# Design review of a nanobody against a FeeM domain protein

The starting design was a 123-residue nanobody modelled against the N-acyl amino acid synthase FeeM catalytic core domain-containing protein of Sulfurirhabdus autotrophica. Every structure and every effect on binding described here was computed, not measured.

Target sequence: MVEHKDNITGTITLCFDTPLGLDVDATHKSDVDQLRVNGRKLVEITNFATKGTFNNKRIMASFAHIAFIYARYIHGCTDFVIEVKPSSHYYEKMLEFRRCSKEKLCTWRKKDEMSVLLCLDLDHMGKQIGKFGGSLQPPPGEKSLYPYFFSKQDEIGITNRLKQG

Starting nanobody: QVQLQESGGGLVQAGGSLRLSCAASGRISSSFRMGWFRQAPGKEREFVTAIKLSDGSTNYADSVKGRFTISRDNAKNTAYLQMNSLKPEDTAVYYCAGKGKVTIGYLGKSHYWGQGTQVTVSS

Backbone model:
């Protein structure tokens, strides 16, 4: 949760995989277990929201980049996972998540809703950050958030500060 | 920070029962997960069971299904492990474990361990 003055600007919440489990296990356990068996070190995004501003993309990219540094460079994770509604395409378009499950009925929520598991390989994410990060403007036709990510120099500085605590 | 304190270990004859407790002190969210791992001498620590505090959903290692039951008391932030039909191979140090979530901007620990409690099952 990032706070500026008396307003919350945004938040991203992570849950690192252990034998104690992940929230996505409630509906998508077989797909998540297949990732675990294949040696993937998972981290779940359980909340990702921003408070309204005219420049939401830069804010969202900043939170996503910090989460990437923490997951990949500090904790050595290989994949983000997230559970979304099947009609949601935001993470696929903006961060290039891919669908890694079929749609399944999610009964732990207060309504009978379908959900799907999305996965993002952090090596792919790192490559996209390296290619596009630090741009003043997105290249024509680029639809993702990656141009809005920090430059490599800023990433190094942020990584060092996060490692020091 | 969160601290975990186990209690309830001891010596018991095969076929007997013990109940372990793990109390969490400090601020925890309802999404906090608690559980037990165990480590016998010369072996790697292994998963025993877990519970999600918010909805009470549980998971058990195959070796303990039907014999062990995990439960919770959210008013006390405490998880309980009822161990029935104990076997000598259940002898181990039992460690309470906890896991929360990490919110960017409030970086803290997400994983917690108790100090462990010895369970010894004699034949």
């Amino acid at each position: 949760m990032v706070e500026h003055k008396d307003n919350i600007t945004g938040t991203i919440t992570l849950c690192f995989d252990t034998p104690l489990g992940l929230d996505v296990d409630a509906t998508h356990k077989s797909d998540v277990d297949q990732l675990r068996v294949n040696g993937r070190k998972l981290v779940e995004i359980t909340n990702f929201a921003t408070k309204g501003t005219f420049n939401n993309k830069r804010i969202m990219a900043s939170f996503a980049h910090i989460a990437f540094i923490y997951a990949r460079y500090i904790h050595g994770c290989t994949d983000f996972v997230i559970e979304v509604k099947p009609s949601s395409h935001y993470y696929e378009k903006m961060l290039e998540f891919r669908r890694c499950s079929k749609e399944k009925l999610c009964t732990w929520r207060k309504k009978d809703e379908m959900s799907v598991l999305l996965c993002l390989d952090l090596d792919h994410m790192g490559k996209q950050i390296g290619k596009f990060g630090g741009s003043l403007q997105p290249p024509p036709g680029e639809k993702s958030l990656y141009p809005y990510f920090f430059s490599k120099q800023d990433e190094i500085g942020i990584t060092n500060r996060l490692k020091q605590g | 920070q969160v601290q975990l304190q186990e209690s309830g270990g001891g010596l018991v004859q095969a076929g007997g029962s013990l109940r372990l407790s793990c109390a969490a002190s400090g601020r925890i969210s309802s999404s906090f997960r608690m559980g037990w791992f165990r480590q016998a001498p010369g072996k790697e620590r292994e998963f025993v069971t877990a519970i999600k505090l918010s909805d009470g959903s549980t998971n058990y290692a195959d070796s303990v299904k039907g014999r062990f039951t995990i439960s919770r008391d959210n008013a006390k932030n405490t998880a309980y492990l009822q161990m029935n039909s104990l076997k000598p191979e259940d002898t181990a140090v039992y460690y309470c474990a906890g896991k929360g979530k990490v919110t960017i901007g409030y970086l803290g620990k997400s994983h917690y361990w108790g100090q462990g409690t010895q369970v010894t099952v004699s034949s």

Numbering runs sequentially along each chain. The binder's CDR3 lay along a target strand, with Val102 and Ile104 making backbone hydrogen bonds to target Leu14 and Ile12. Binder Arg33, Phe37, Phe47, Ala50 and Lys99 surrounded the target loop bearing Pro19 and Leu20, while binder Arg33, Lys52 and Lys101 formed salt bridges with target Asp23. Each mutant was built from and compared with the reference, the best design up to that point.

## Binder Glu50 and Arg52

Predicted affinity fell sharply with glutamate in place of Ala50 and arginine in place of Lys52. Ala50 had rested against target Leu20, and Lys52 had paired with target Asp23. The mutant could not be placed reliably, so a penalty for putting charge beside leucine was only an inference. The starting design remained the reference.

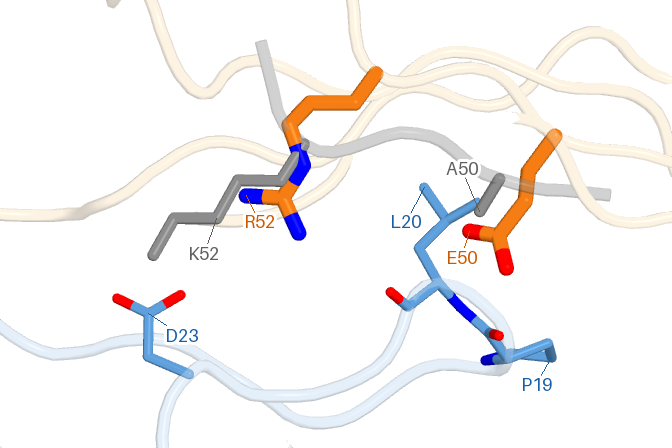
Glutamate in place of Ala50 and arginine in place of Lys52, with old side chains gray, new ones orange, and target Pro19, Leu20 and Asp23 blue. Here and below, any dashes link polar atoms that lie close in one sampled model; some don't hold up in repeat predictions, and the text doesn't count them.

## Binder Lys35 and Tyr98

Carrying lysine in place of Gly35 and tyrosine in place of Gly98, the binder was predicted to attach far less firmly. Both glycines had grazed target Leu20. No dependable pose emerged, but large side chains may have filled the space that leucine needed.

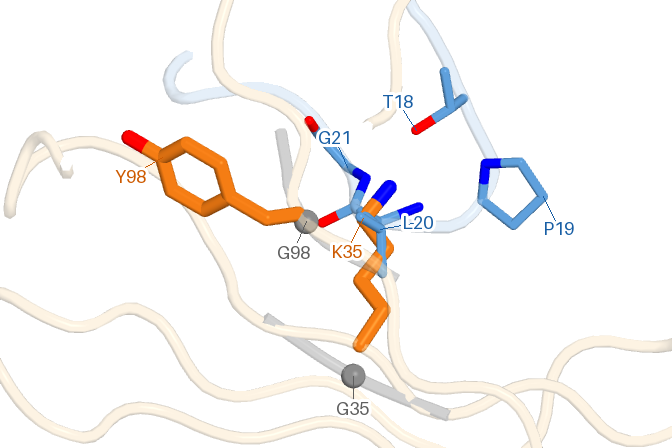
The Lys35 and Tyr98 mutant laid onto the reference pose, with target Thr18 to Gly21.

## Binder Tyr98 and His101

Tyrosine in place of Gly98 with histidine in place of Lys101 strongly disfavored predicted binding. Lys101 had lain across target Thr13, Cys15 and Thr46 and reached Asp23. The new complex was too uncertain to read; crowding at target Leu20 and a lost salt bridge were both plausible.

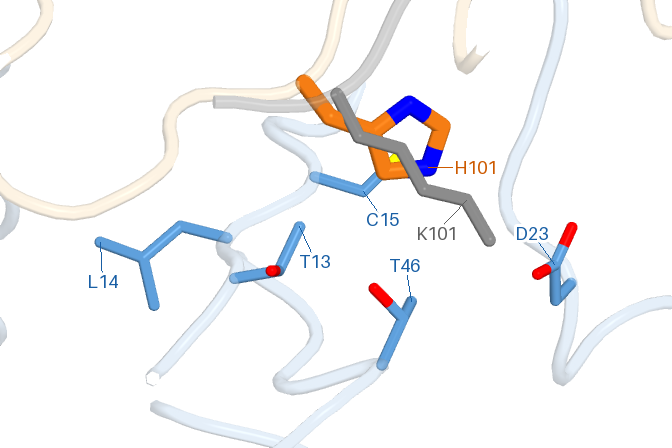
Histidine in place of Lys101, with target Thr13, Cys15, Asp23 and Thr46.

## Binder Asn101 and Phe107

In the model, asparagine in place of Lys101 and phenylalanine in place of Leu107 left the nanobody better at binding. Asn101 kept only the contact with target Thr13, whereas Phe107 retained target Tyr70 and added Leu162. The larger ring may have outweighed the lost salt bridge, although neither mutation was tested alone. This mutant became the reference.

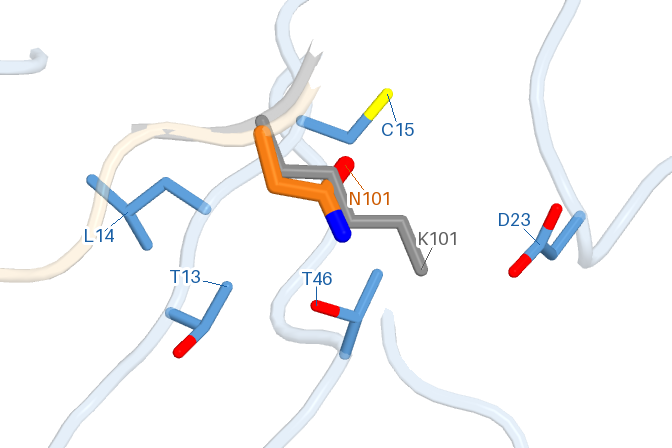
Asparagine in place of Lys101, with target Thr13, Cys15 and Asp23.

## Binder Ala35 and Leu101

With alanine in place of Gly35 and leucine in place of Asn101, the binder's hold was expected to loosen greatly. Gly35 had bordered target Leu20 and Asn101 had touched target Thr13, but the mutant found no convincing pose. Perhaps even a methyl group crowded position 35, or leucine suited the partly polar surroundings of 101 poorly.

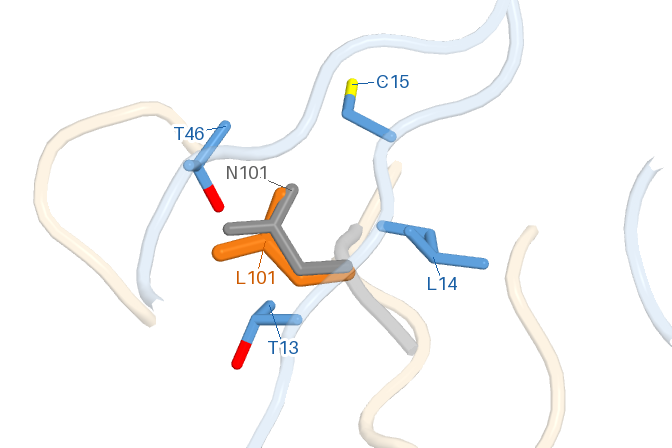
Leucine in place of Asn101, with target Thr13, Cys15 and Thr46.

## Binder Arg100 and Lys101

The computed change in binding for arginine in place of Gly100 and lysine in place of Asn101 was a large increase. Lys101 regained target Cys15, Thr46 and the Asp23 salt bridge. Gly100 had brushed target Cys15, while Arg100 made no lasting contact, and binder Val102 shifted its packing from target Tyr70 to Leu14. Restored charge pairing, a less flexible CDR3, or both could have contributed. Both mutations were carried forward.

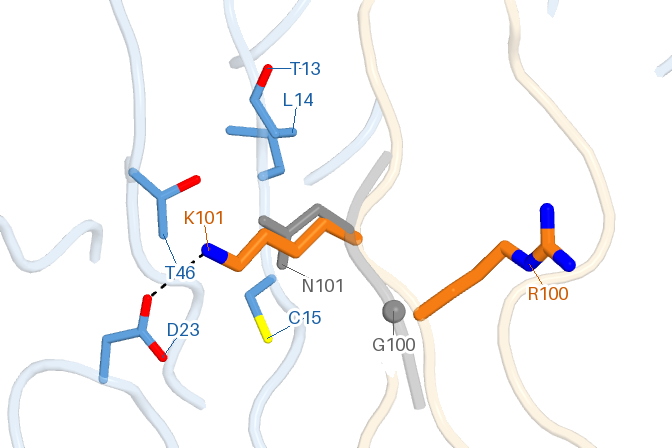
Arginine in place of Gly100 and lysine in place of Asn101, with target Cys15, Asp23 and Thr46.

## Binder Ile57 and Asn101

Predicted affinity stayed about the same with isoleucine in place of Ser57 and asparagine in place of Lys101. Ser57 had lacked a stable partner, whereas Ile57 reached target Trp108. Asn101 kept target Thr13 and Cys15 but lost Thr46 and Asp23. Either the new hydrophobic contact offset that loss, or the lysine mattered less than its contacts suggested. The reference was unchanged.

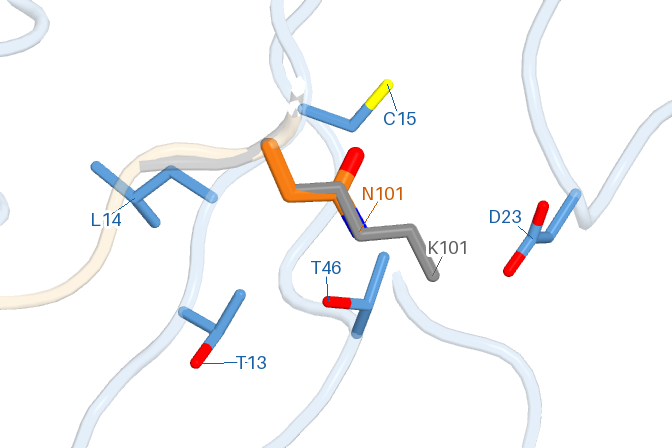
Asparagine in place of Lys101, with target Thr13, Cys15, Asp23 and Thr46.

## Binder Ile99 and Arg102

Carrying isoleucine in place of Lys99 and arginine in place of Val102, the binder was predicted to attach much less firmly. Lys99 had hydrogen-bonded to target Thr18 and the backbone of Phe16 and Gly21, which an isoleucine side chain cannot do. Val102 had sat against hydrophobic target Leu14 and Phe16, an unlikely home for a charge. Without a trustworthy pose, both explanations stayed tentative.

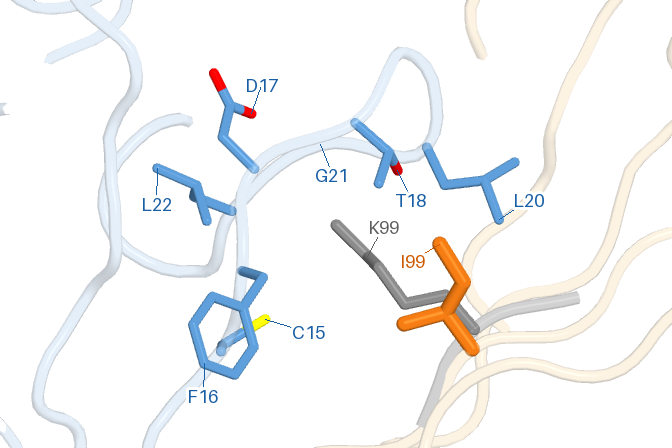
Isoleucine in place of Lys99, with target Phe16, Thr18 and Gly21.

## Binder Ile34 and Glu59

Isoleucine in place of Met34 with glutamate in place of Asn59 heavily disfavored modelled binding. The old residues had only skimmed target Leu20 and Lys29, respectively, and neither replacement held a contact. Neighbouring binder Arg33, however, lost its packing against target Leu20 and Gly21 and its hydrogen bond to Leu22, suggesting an indirect disturbance of CDR1.

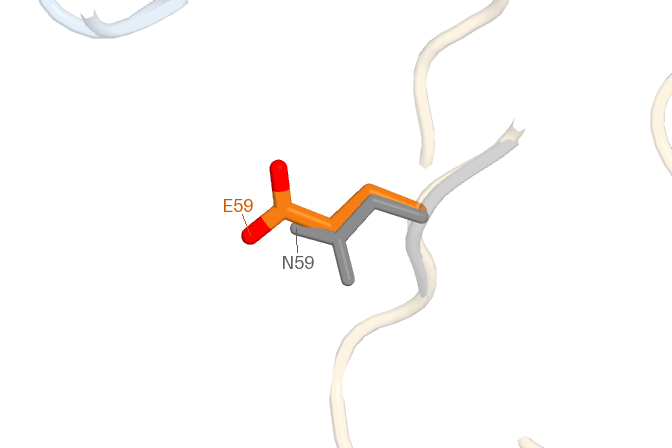
Glutamate in place of Asn59, with the old binder laid onto the new pose and no target residue near enough to draw.

## Binder Leu33 and Arg107

In the model, leucine in place of Arg33 and arginine in place of Phe107 left the nanobody far worse at binding. Leu33 only grazed target Leu20 and Gly21, giving up arginine's hydrogen bonds to that loop and its salt bridge with target Asp23. Phe107 had covered target Ile66, Tyr70 and Leu162, whereas Arg107 scarcely reached Gly165. Polar bonding and hydrophobic packing were lost together, and either could have been costly.

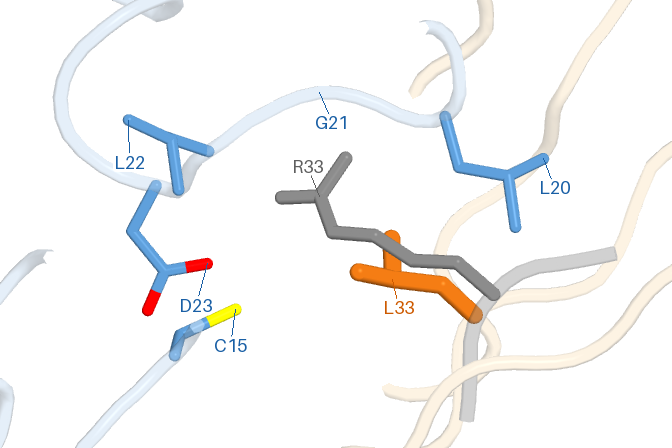
Leucine in place of Arg33, with target Leu20 to Asp23.

## Binder Ser103 and Phe108

With serine in place of Thr103 and phenylalanine in place of Gly108, the binder's predicted hold loosened. Ser103 preserved the hydrogen bond to target Thr13, and Phe108, like the glycine, merely brushed target Tyr70. Binder Val102 lost its packing against target Leu14 and Phe16, so the cost may have come from how CDR3 settled.

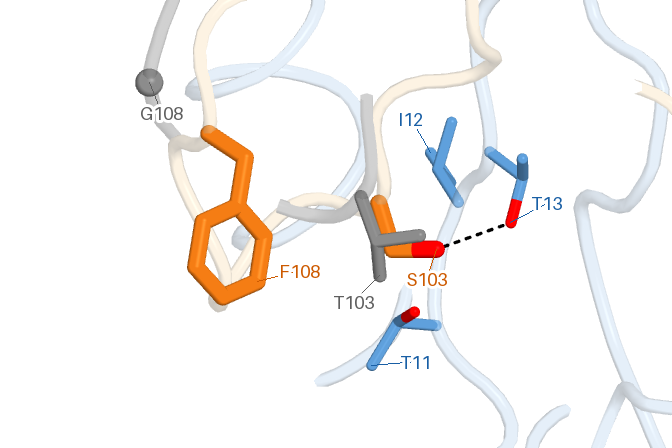
Serine in place of Thr103 and phenylalanine in place of Gly108, with target Thr11 to Thr13.

## Binder Tyr33 and Pro105

For tyrosine in place of Arg33 and proline in place of Gly105, the computed change in binding was an increase. Tyr33 kept arginine's packing along target Leu20 to Leu22 and its bond to the Leu22 backbone. It traded the salt bridge and the Leu20 backbone bond for hydrogen bonds to the side chain and backbone of target Asp23.

Gly105 had made no consistent contact, while Pro105 lightly met target Ile8, Gly10, Thr11 and Phe63 and may have stiffened CDR3. Binder Val102 and Thr103 also gained packing against target Tyr70 and Thr11, although Val102 lost its packing against Leu14 and binder Lys99 against Thr18. Both mutations entered the reference, with their separate effects unknown.

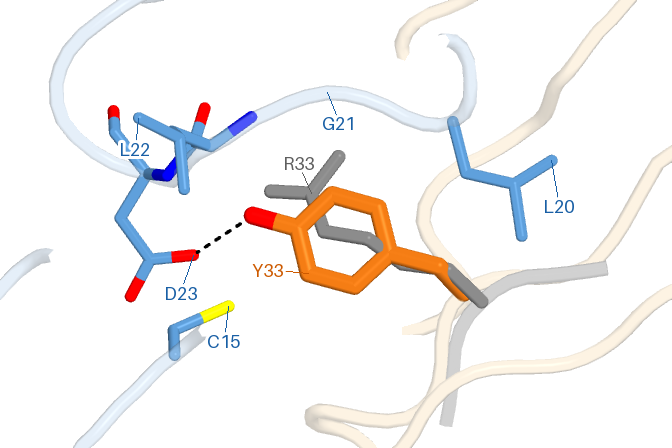
Tyrosine in place of Arg33, with target Leu20 to Asp23.

## Binder Thr99 and Gln101

Predicted affinity dropped steeply with threonine in place of Lys99 and glutamine in place of Lys101. Thr99 touched target Thr18 and Leu20 but lost the bonds to the Phe16 and Gly21 backbone. Gln101 hydrogen-bonded to target Thr46 but no longer engaged Asp23. The replacements probably lacked the reach or charge of the lysines.

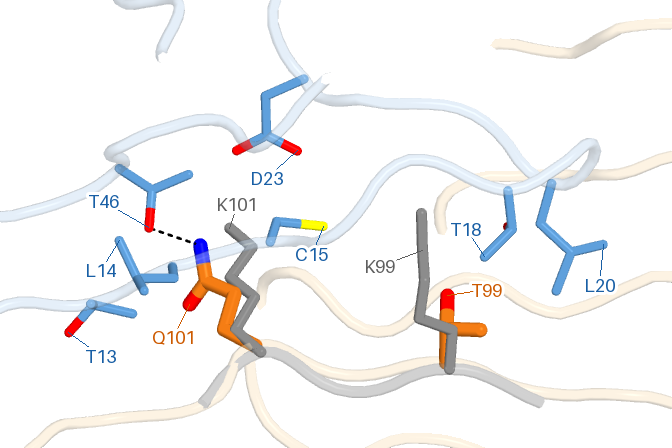
Threonine in place of Lys99 and glutamine in place of Lys101, with target Thr18, Asp23 and Thr46.

## Binder Gln99 and His101

Carrying glutamine in place of Lys99 and histidine in place of Lys101, the binder was expected to attach far less firmly. Gln99 bonded to target Thr18 and the Phe16 backbone but lost Cys15, Leu20 and Gly21. His101 kept lysine's packing and hydrogen-bonded to target Asp23 and Thr46. Neutral hydrogen bonds apparently could not stand in for the pair of charged amines.

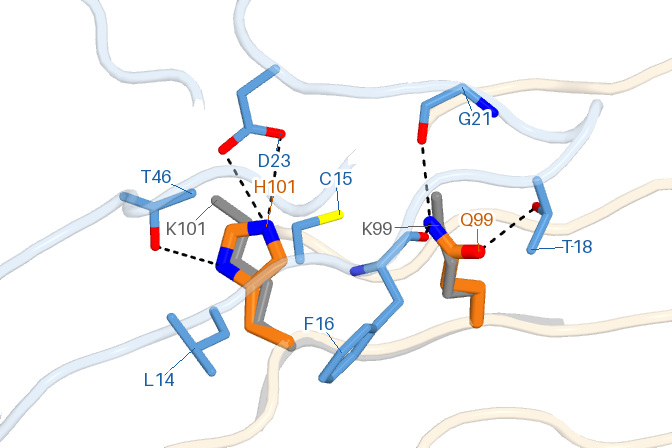
Glutamine in place of Lys99 and histidine in place of Lys101, with target Phe16, Thr18 and Asp23.

## Binder Ser33 and Leu107

Serine in place of Tyr33 with leucine in place of Phe107 strongly disfavored computed binding. Ser33 retained only target Leu20, and Leu107 kept target Tyr70 but lost Leu162. Binder Lys52 also exchanged its salt bridge with target Asp23 for a bond to the Leu22 backbone. The smaller side chains seemed to leave both patches underfilled.

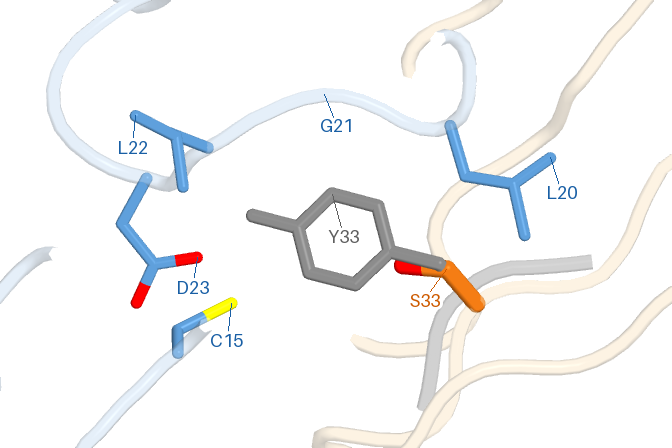
Serine in place of Tyr33, with target Leu20 to Asp23.

## Binder Ile50 and Met105

In the model, isoleucine in place of Ala50 and methionine in place of Pro105 left the nanobody much worse at binding. Ala50 had abutted target Leu20, and Pro105 had sat lightly by target Gly10 and Phe63. The mutant's placement was unreliable, but crowding of the leucine or loss of proline's rigidity could have been responsible.

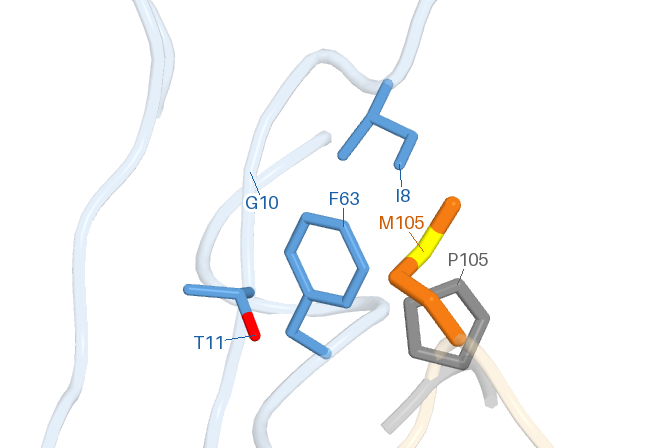
Methionine in place of Pro105, with target Ile8, Gly10, Thr11 and Phe63.

## The final design and the target's preferences

The best design was the mutant that introduced Tyr33 and Pro105, which also carried Arg100 and Phe107. Its interface was confidently modelled, and its predicted binding was far better than that of the start.

Final sequence: QVQLQESGGGLVQAGGSLRLSCAASGRISSSFYMGWFRQAPGKEREFVTAIKLSDGSTNYADSVKGRFTISRDNAKNTAYLQMNSLKPEDTAVYYCAGKRKVTIPYFGKSHYWGQGTQVTVSS

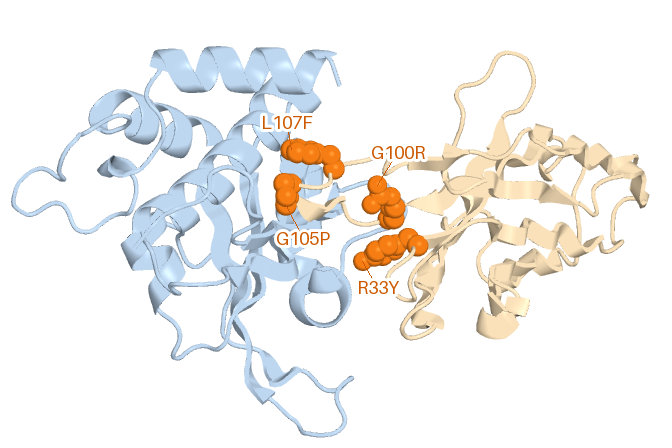
The final complex, with the target pale blue, the binder pale orange and side chains differing from the start as orange spheres.

Around the target's Pro19 and Leu20 loop, the predictions favored a cradle formed by binder Phe37 and Phe47, with small residues at 35, 50 and 98. Binder position 33 did best with a large side chain able both to pack and to hydrogen-bond, such as tyrosine. Binder Lys99 supplied a long, charged donor for the target backbone, and Lys52 and Lys101 paired with target Asp23, although asparagine at 101 was tolerated in some combinations.

Along the target strand and helix, the favored designs kept backbone pairing through hydrophobic binder Val102 and Ile104, a hydroxyl at 103, and an aromatic ring at 107 against target Tyr70 and Leu162. Binder Arg100 and Pro105 accompanied gains, possibly by shaping CDR3.

Because every mutation came with a partner, the cautions were also inferences. The predictions argued against added bulk around target Leu20, charge at binder 102 or 107, a small or purely hydrophobic residue at 33, and replacing Lys99 and Lys101 together.